# Designing a minibinder for V-type ATP synthase subunit F

The target is V-type ATP synthase subunit F from a Cloacimonadota bacterium.

Target sequence: MRGKIAAIGEQDIIEPLKMVGVDIYPVTQTNVKEILLSIVNKGYSVVLIGEDSIEGIEELFLKLSLKPMPSIIPIPGKGKSKGFAYKRLREIIKKAVGTDILKEEQ

Starting binder: MSKKKKDKDKSYYTKVILYIAVAAAKLQIKLYDKVPKDAEGSESYKEKALANQIKVQAYILMMAKAADNGEYDKVIKLRDKAKKDLAKE

Predicted starting complex, target first:
């Protein structure tokens, strides 16, 4: 891996991923948006982002999740699941089969 | 089991989920690196990348919900199933 995976989140959650070749970007609530925007232009193929860090920047997360690269994958943080993984999965399916199918079936 | 033990257990199982996410990310990168330059190779990458993304998100979602509910045996069963699925690639 040539620095193709980044992880954004709380340090104690993501720090162990350093051992498996992941670039670590610890964030707080005040800098997570800036860090995410910087990272998506660094040539990463995959960005793992903690759900605690997505709270408060949901619109940016969803917008960036529609792009083909990097893949932005929500991962668990310290708190309860917040449904961002489900939201991303739904958006991927819409992209694959078209948006109208999910709208018509609801 | 005390609340202190449950918090430590959830932290451990959160790490289990994270390592599955990394394994899946590495597979996606390998699939991208194997794609030839021509148009046929690009389409093959899109199919494989999409299948990997759907699979990864489904496993992360199921494992996270199991961990939230304290169903740690289910997290491990899902981990083992995810490892087998990723090994097929």
């Amino acid at each position: 891996m040539r620095g193709k995976i980044a992880a954004i989140g709380e340090q104690d959650i993501i720090e162990p991923l350093k051992m498996v070749g992941v670039d670590i970007y610890p964030v707080t609530q005040t800098n997570v948006k800036e860090i995410l925007l910087s990272i998506v232009n660094k040539g990463y193929s995959v960005v793992l982002i903690g759900e605690d860090s997505i709270e408060g920047i949901e619109e940016l997360f969803l917008k960036l999740s529609l792009k083909p690269m990097p893949s932005i994958i929500p991962i668990p943080g310290k708190g309860k699941s917040k449904g961002f993984a489900y939201k991303r999965l739904r958006e991927i399916i819409k992209k694959a089969v078209g948006t109208d199918i999910l709208k018509e079936e609801q | 089991m005390s609340k202190k033990k449950k918090d430590k257990d959830k932290s451990y199982y959160t790490k289990v989920i994270l390592y599955i996410a990394v394994a899946a990310a590495k597979l996606q990168i390998k699939l991208y690196d194997k794609v030839p330059k021509d148009a046929e190779g690009s389409e093959s990458y899109k199919e494989k990348a999409l299948a990997n993304q759907i699979k990864v998100q489904a496993y992360i979602l199921m494992m996270a919900k199991a961990a939230d509910n304290g169903e740690y045996d289910k997290v491990i069963k899902l981990r083992d199933k995810a490892k087998k699925d990723l090994a097929k690639e």

All structures and binding outcomes here are computed predictions, not laboratory measurements.

## 1. Is predicted binding up, down or flat after Tyr32→Arg + Gln53→Asn?

Up, and this mutant becomes the running best. On the binder's first helix, Arg32 rests against target Met69 as tyrosine did and adds a hydrogen bond to Ser45. On its second helix, the shorter Asn53 trades bonds with target Ser71 and Arg88 for one to the Ile72 backbone. Both may fit this polar patch better, but their effects cannot be separated.

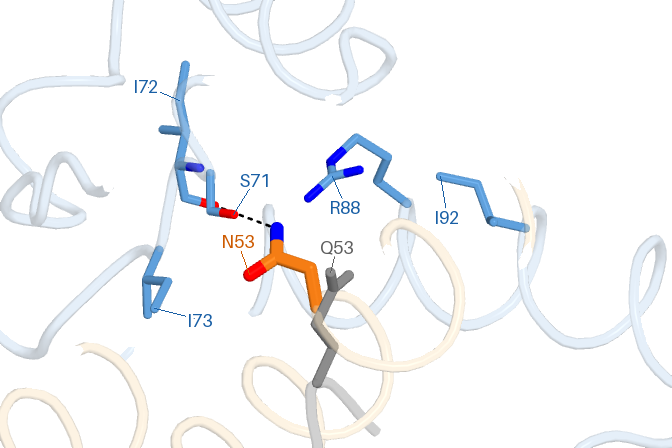
Gln53→Asn near target Ser71, Ile72 and Arg88, with the old side chain gray, the new one orange and target residues blue. Each close-up shows one of several predicted models, with close polar atoms joined by dashes; some don't hold up in repeat predictions, and the text doesn't count them.

## 2. Might Gln28→Val + Arg32→Tyr be expected to bind more poorly?

Yes, much more poorly. In the first helix, Val28 touches target Val46 but cannot make glutamine's hydrogen bond to Ser71. The restored Tyr32 bonds to target Ser71 and the Pro68 backbone instead of Ser45. These new contacts apparently fail to make up for the old ones.

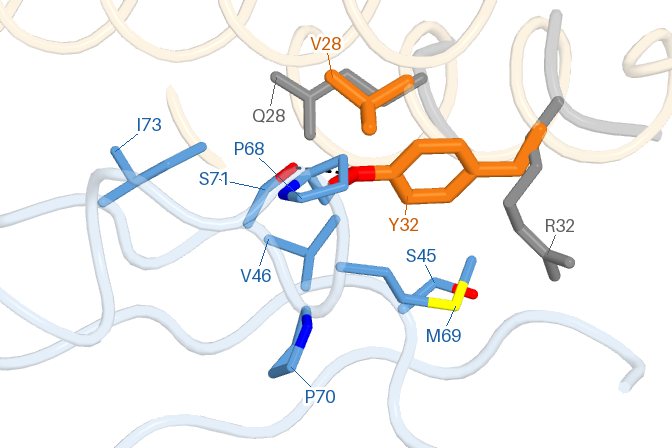
Gln28→Val + Arg32→Tyr near target Ser45, Val46, Pro68 and Ser71.

## 3. Would Gln28→Val + Asp68→Pro make a stronger or weaker predicted binder?

Far weaker. Val28 again gives up the bond to target Ser71. In the second helix, Pro68 loses aspartate's hold on target Lys80 and the Ser81 backbone, and proline may also distort the helix. Both Val28 mutants fare badly, which casts suspicion on that swap.

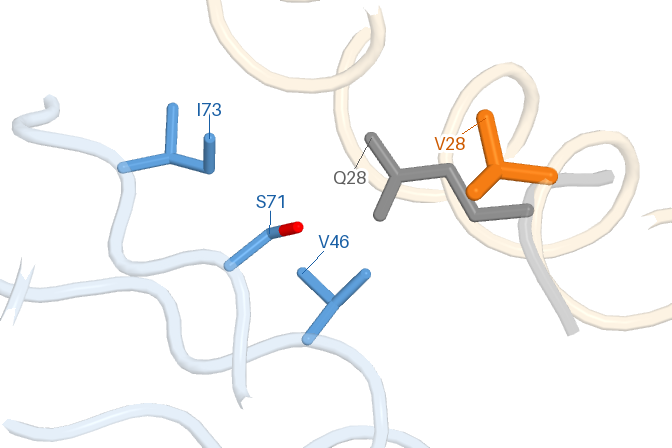
Gln28→Val near target Val46, Ser71 and Ile73.

## 4. Would you expect Ile17→Ala + Lys46→Val to help the binder engage?

No, it should hinder engagement badly. Ile17 in the first helix leans on target Pro76, which alanine hardly reaches. Lys46 in the second lies against target Pro68, a contact valine does not keep. Both side chains are probably now too short.

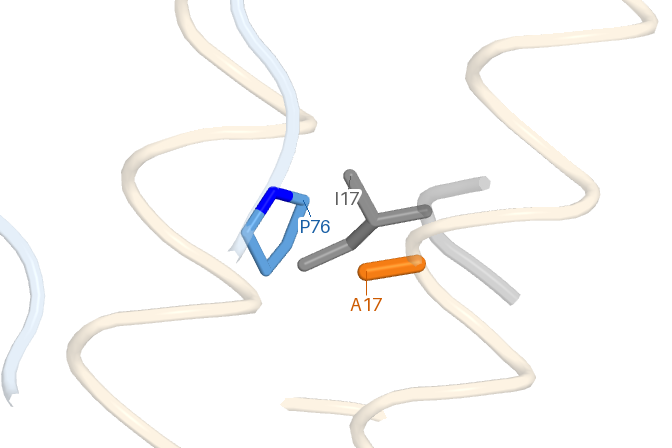
Ile17→Ala beside target Pro76.

## 5. True or false: with Val22→Leu + Gly70→Glu, predicted binding falls below the running best?

True, and by a wide margin. The binder's Val22, in the first helix, nestles among target Leu17, Val20 and Val22; leucine keeps only Val20. Binder Tyr19 and Lys26 lose contacts nearby, suggesting that the extra bulk pushes the helix away. Loop position 70 has no lasting target contact with either residue.

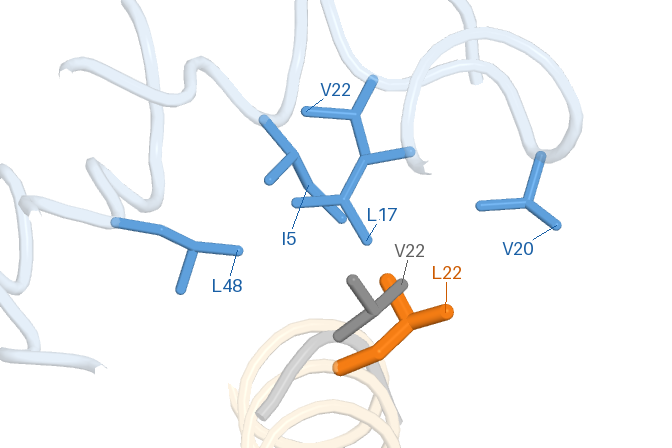
Val22→Leu among target Leu17, Val20 and Val22.

## 6. What's the predicted binding verdict on Asn53→Arg + Ile60→Val?

Unfavorable: weaker binding. Both swaps are in the second helix. Arg53 lies against target Ser71 but loses the bond to the Ile72 backbone, perhaps being too long for it. Val60 only skims target residues 74 to 76 and drops isoleucine's light touch on Ile73.

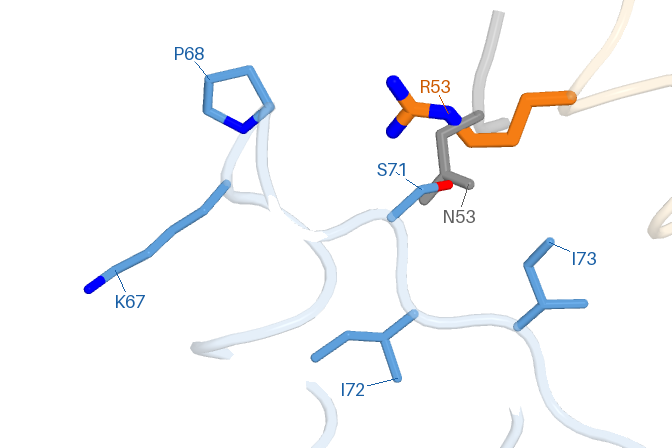
Asn53→Arg near target Ser71, Ile72 and Ile73.

## 7. Does Ala21→Leu + Asn53→Gln send predicted binding up, down or neither?

Sharply down, with no reliable bound arrangement to inspect. Ala21 in the first helix sits just within reach of target Leu48 and Ile75, where leucine may not fit. The starting binder accommodates Gln53, so crowding at 21 is the likelier cause, though undoing the Asn53 swap may contribute.

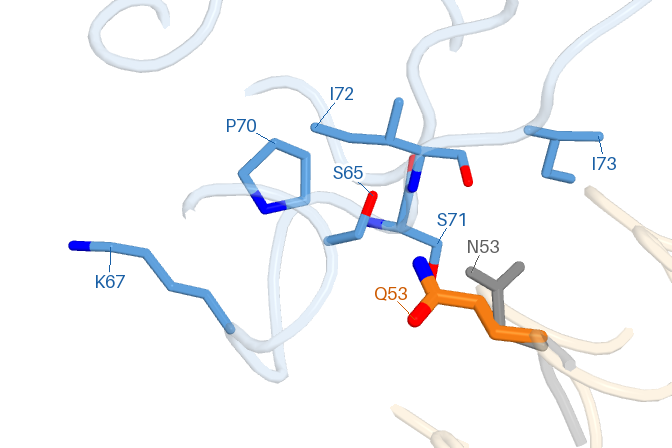
Asn53→Gln, laid onto the earlier design's pose, near target Ser71 and Ile72.

## 8. Should Tyr19→Phe + Val22→Leu be expected to bind less well?

Yes, far less well. In the first helix, Leu22 again keeps only target Val20, and Phe19 lacks tyrosine's contacts with target Leu17 and Val20. Position 19 also loses these in mutant 5, where it is still tyrosine, so the evidence points more toward Leu22.

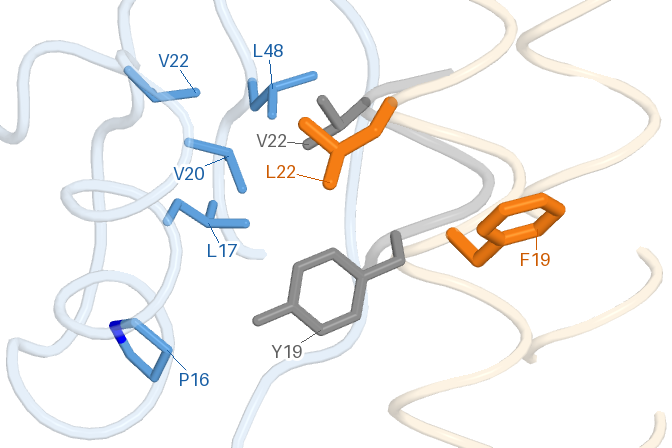
Tyr19→Phe + Val22→Leu near target Pro16, Leu17, Val20 and Val22.

## 9. With Val22→Glu + Ala58→Leu, is the modelled binder stronger or weaker?

Much weaker, and it cannot be placed on the target with confidence. Glu22 would bring a charge into the greasy patch that valine fills, which is probably costly. Leu58 adds bulk in the second helix, where alanine just brushes target Leu89 and Leu102.

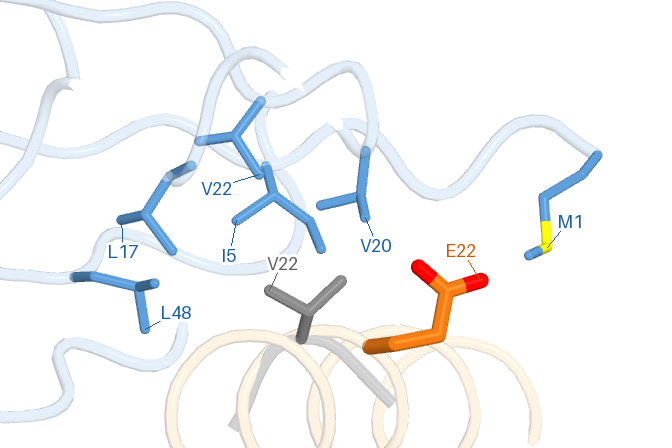
Val22→Glu near target Leu17, Val20, Val22 and Leu48.

## 10. Would you expect Lys26→Leu + Leu50→His to improve engagement?

No, a large setback is expected. In the first helix, Leu26 keeps contact with target Ile5 and adds Met1, but cannot replace lysine's hydrogen bond to the Val20 backbone. In the second, His50 loses a faint contact with target Ser65. The missing bond is a plausible cause.

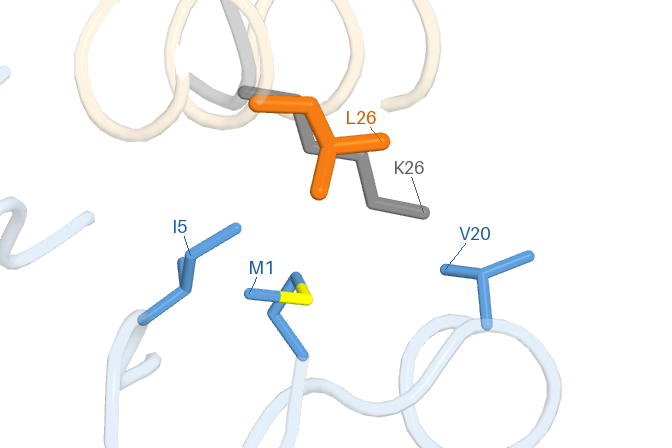
Lys26→Leu near target Met1, Ile5 and Val20.

## 11. True or false: Ile17→Trp + Leu61→Val is predicted to bind worse than the running best?

True, far worse, and no dependable complex emerges. Tryptophan may be too large for isoleucine's place against target Pro76. In the second helix, valine may fall short of target Tyr86, which Leu61 touches. Either could be responsible.

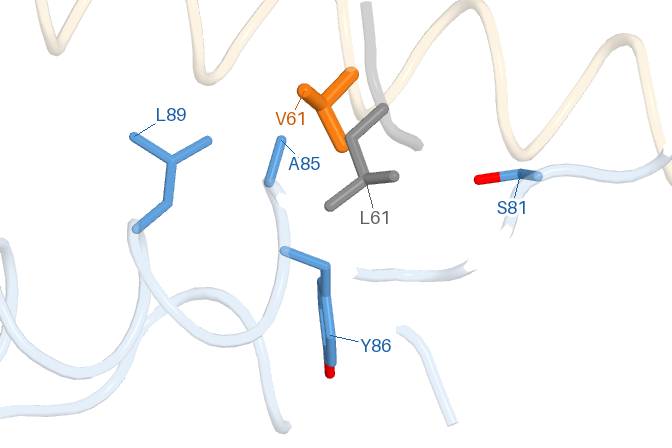
Leu61→Val, laid onto the earlier design's pose, near target Ala85, Tyr86 and Leu89.

## 12. What's the verdict on predicted binding for Arg32→Lys + Gln57→Glu?

Unfavorable: it weakens. Lys32 keeps the charge but only grazes target Ser45 and Met69. In the second helix, Glu57 gains a salt bridge to target Arg88 and loses the bond to the Ile72 backbone. Unlike glutamine, charged glutamate cannot donate a hydrogen bond, and the bridge seems not to repay the two losses.

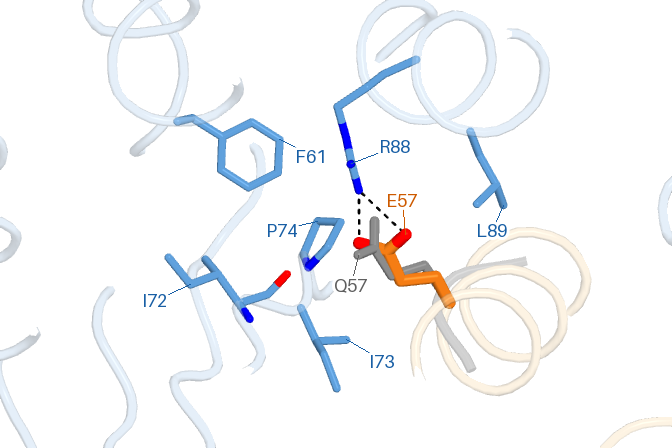
Gln57→Glu near target Ile72, Pro74, Arg88 and Leu89.

## 13. Up, down or flat: where does Ile29→Gln + Met62→Lys take predicted binding?

Far down. Ile29 in the first helix covers target Ile5, Ser45 and Val46, while polar glutamine keeps only Ser45. In the second helix, Lys62 just reaches target Glu105, where methionine had no stable contact. Lost hydrophobic packing at 29 is the likelier explanation.

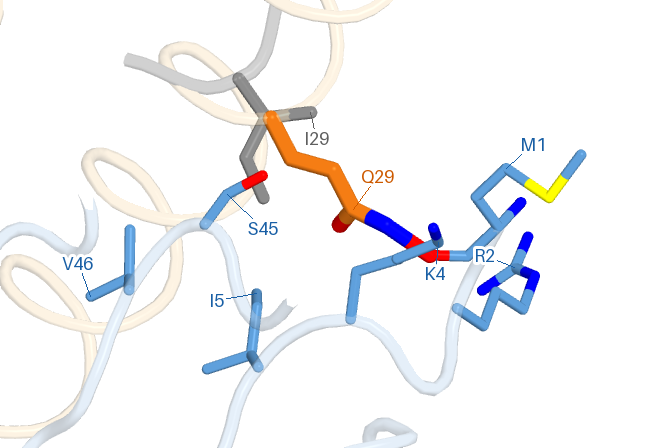
Ile29→Gln near target Ile5, Ser45 and Val46.

## 14. Might Ala58→Val + Leu61→Glu be expected to weaken binding?

No, it should bind better, and both second-helix swaps join the running best. Val58 lightly touches target Ala85 instead of Leu89 and Leu102. Glu61 trades leucine's packing on target Tyr86 for contacts with Gly83 and Ala85 and hydrogen bonds to the Phe84 and Ala85 backbone. A target helix begins there, and its exposed amides plausibly welcome a carboxylate despite the like charge of nearby target Glu51. Neither swap is tested alone.

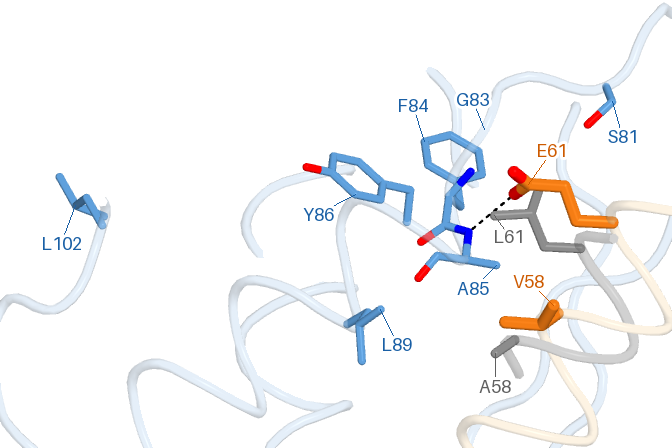
Ala58→Val + Leu61→Glu near target Gly83, Phe84, Ala85 and Tyr86.

## 15. Would you call Ala25→Asp + Val56→Trp a stronger or weaker predicted binder?

Weaker by far, with no trustworthy binding position. Ala25 in the first helix tucks against target Ile5 and Val46, an oily setting for aspartate. Val56 in the second meets target Ile73, where tryptophan may lack room.

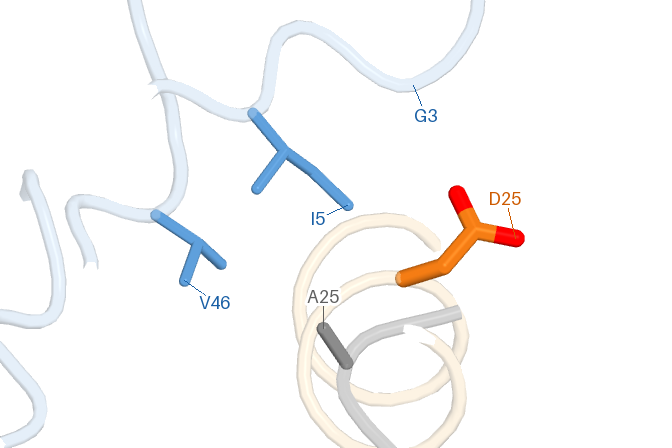
Ala25→Asp near target Ile5 and Val46.

## 16. Do you expect Ile60→Met + Asp68→Glu to help engagement?

No, it should hinder it greatly. Met60 presses more fully on target Ile75 and Pro76, and Glu68 preserves aspartate's contacts with target Lys80 and Ser81. Binder Thr14, Tyr19 and Val56 lose packing, however. The longer side chains may shift the fit, but the local contacts do not explain the drop.

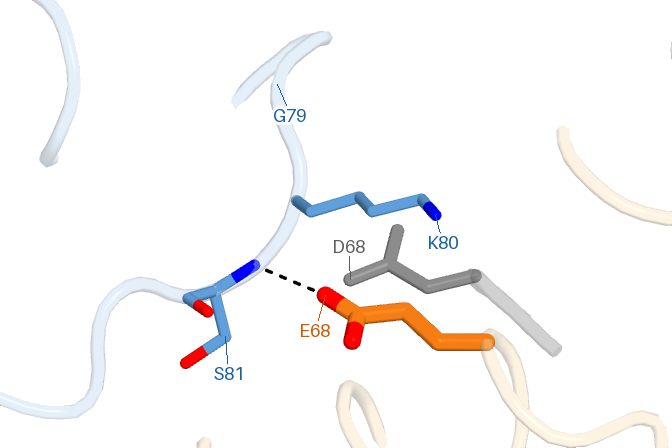
Asp68→Glu near target Gly79, Lys80 and Ser81.

## 17. True or false: with Thr14→Lys + Tyr19→Phe, the binder is predicted to trail the running best?

False; it is predicted to bind better, and both first-helix swaps are kept. Lys14 leaves threonine's contact with target Pro76 and reaches the Gly79 backbone with a hydrogen bond. Phe19 gives up a bond to the target Pro16 backbone but packs against Pro16, Leu17 and Val20. Binder Asn53 also gains bonds to target Ser71 and the Pro68 backbone. Credit cannot be divided, though the contrast with mutant 8 suggests that Phe19 fits when position 22 stays valine.

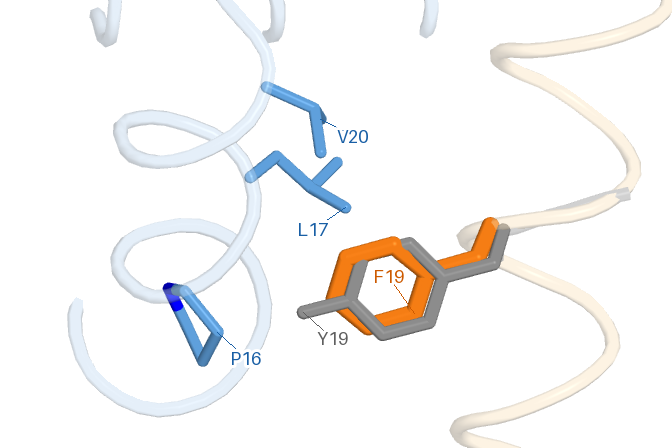
Tyr19→Phe beside target Pro16, Leu17 and Val20.

## 18. What's the predicted verdict on Gln28→His + Ile54→Leu?

Unfavorable: much weaker binding. His28 retains the bond to target Ser71, and Leu54 in the second helix meets target Arg88, Leu89 and Ile92 just as isoleucine does. Binder Asn53 loses its bond to target Pro68, and Ile60 its packing on target Ile73. Side-chain shape may matter, but the contacts leave so large a fall unexplained.

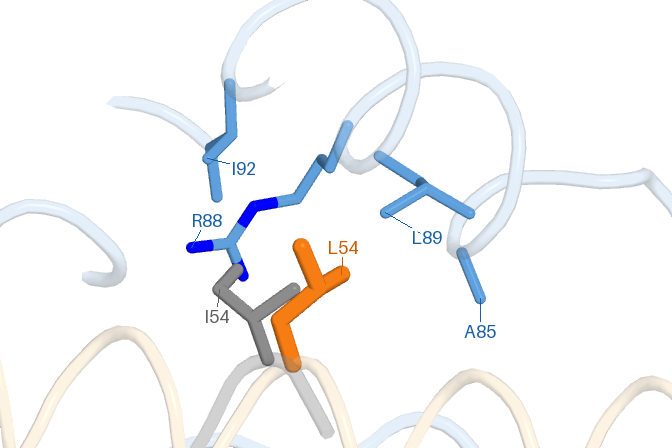
Ile54→Leu near target Arg88, Leu89 and Ile92.

## What does this target want from a binder?

The best design is mutant 17, predicted to bind far better than the start. It carries Thr14→Lys + Tyr19→Phe + Tyr32→Arg + Gln53→Asn + Ala58→Val + Leu61→Glu.

Final binder: MSKKKKDKDKSYYKKVILFIAVAAAKLQIKLRDKVPKDAEGSESYKEKALANNIKVQVYIEMMAKAADNGEYDKVIKLRDKAKKDLAKE

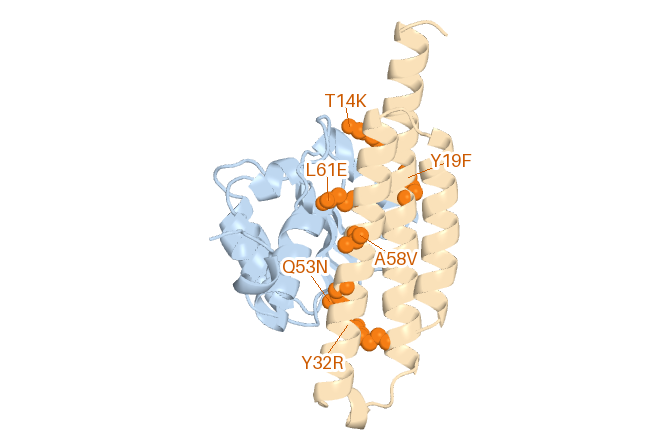
The final complex, with the target pale blue, the binder pale orange and side chains that differ from the start as orange spheres.

Because swaps come in pairs, preferences at single positions are inferences. The predictions favor a closely fitted hydrophobic face on the binder's first helix: Ile17 on target Pro76, Phe19 and Val22 around target Leu17 and Val20, and Ala25 and Ile29 on target Ile5 and Val46. On the second helix, they favor Val56 and Ile60 against target Ile73, and Ile54 against target Leu89 and Ile92.

Around this core they favor polar side chains of suitable reach, many bonding to the target's backbone: Lys14 to Gly79, Lys26 to Val20, Gln57 to Ile72, Glu61 to the helix starting at Phe84, and Asp68 to Ser81. Binder Gln28 and Asn53 pair with target Ser71, and Arg32 with target Ser45.

The predictions argue against extra bulk at binder positions 17, 21, 22 and 56, polar or charged groups at 22, 25 and 29, and hydrophobic replacements for Lys26, Gln28 or Asp68. Even conservative swaps that keep the same partners can accompany a large loss in predicted binding.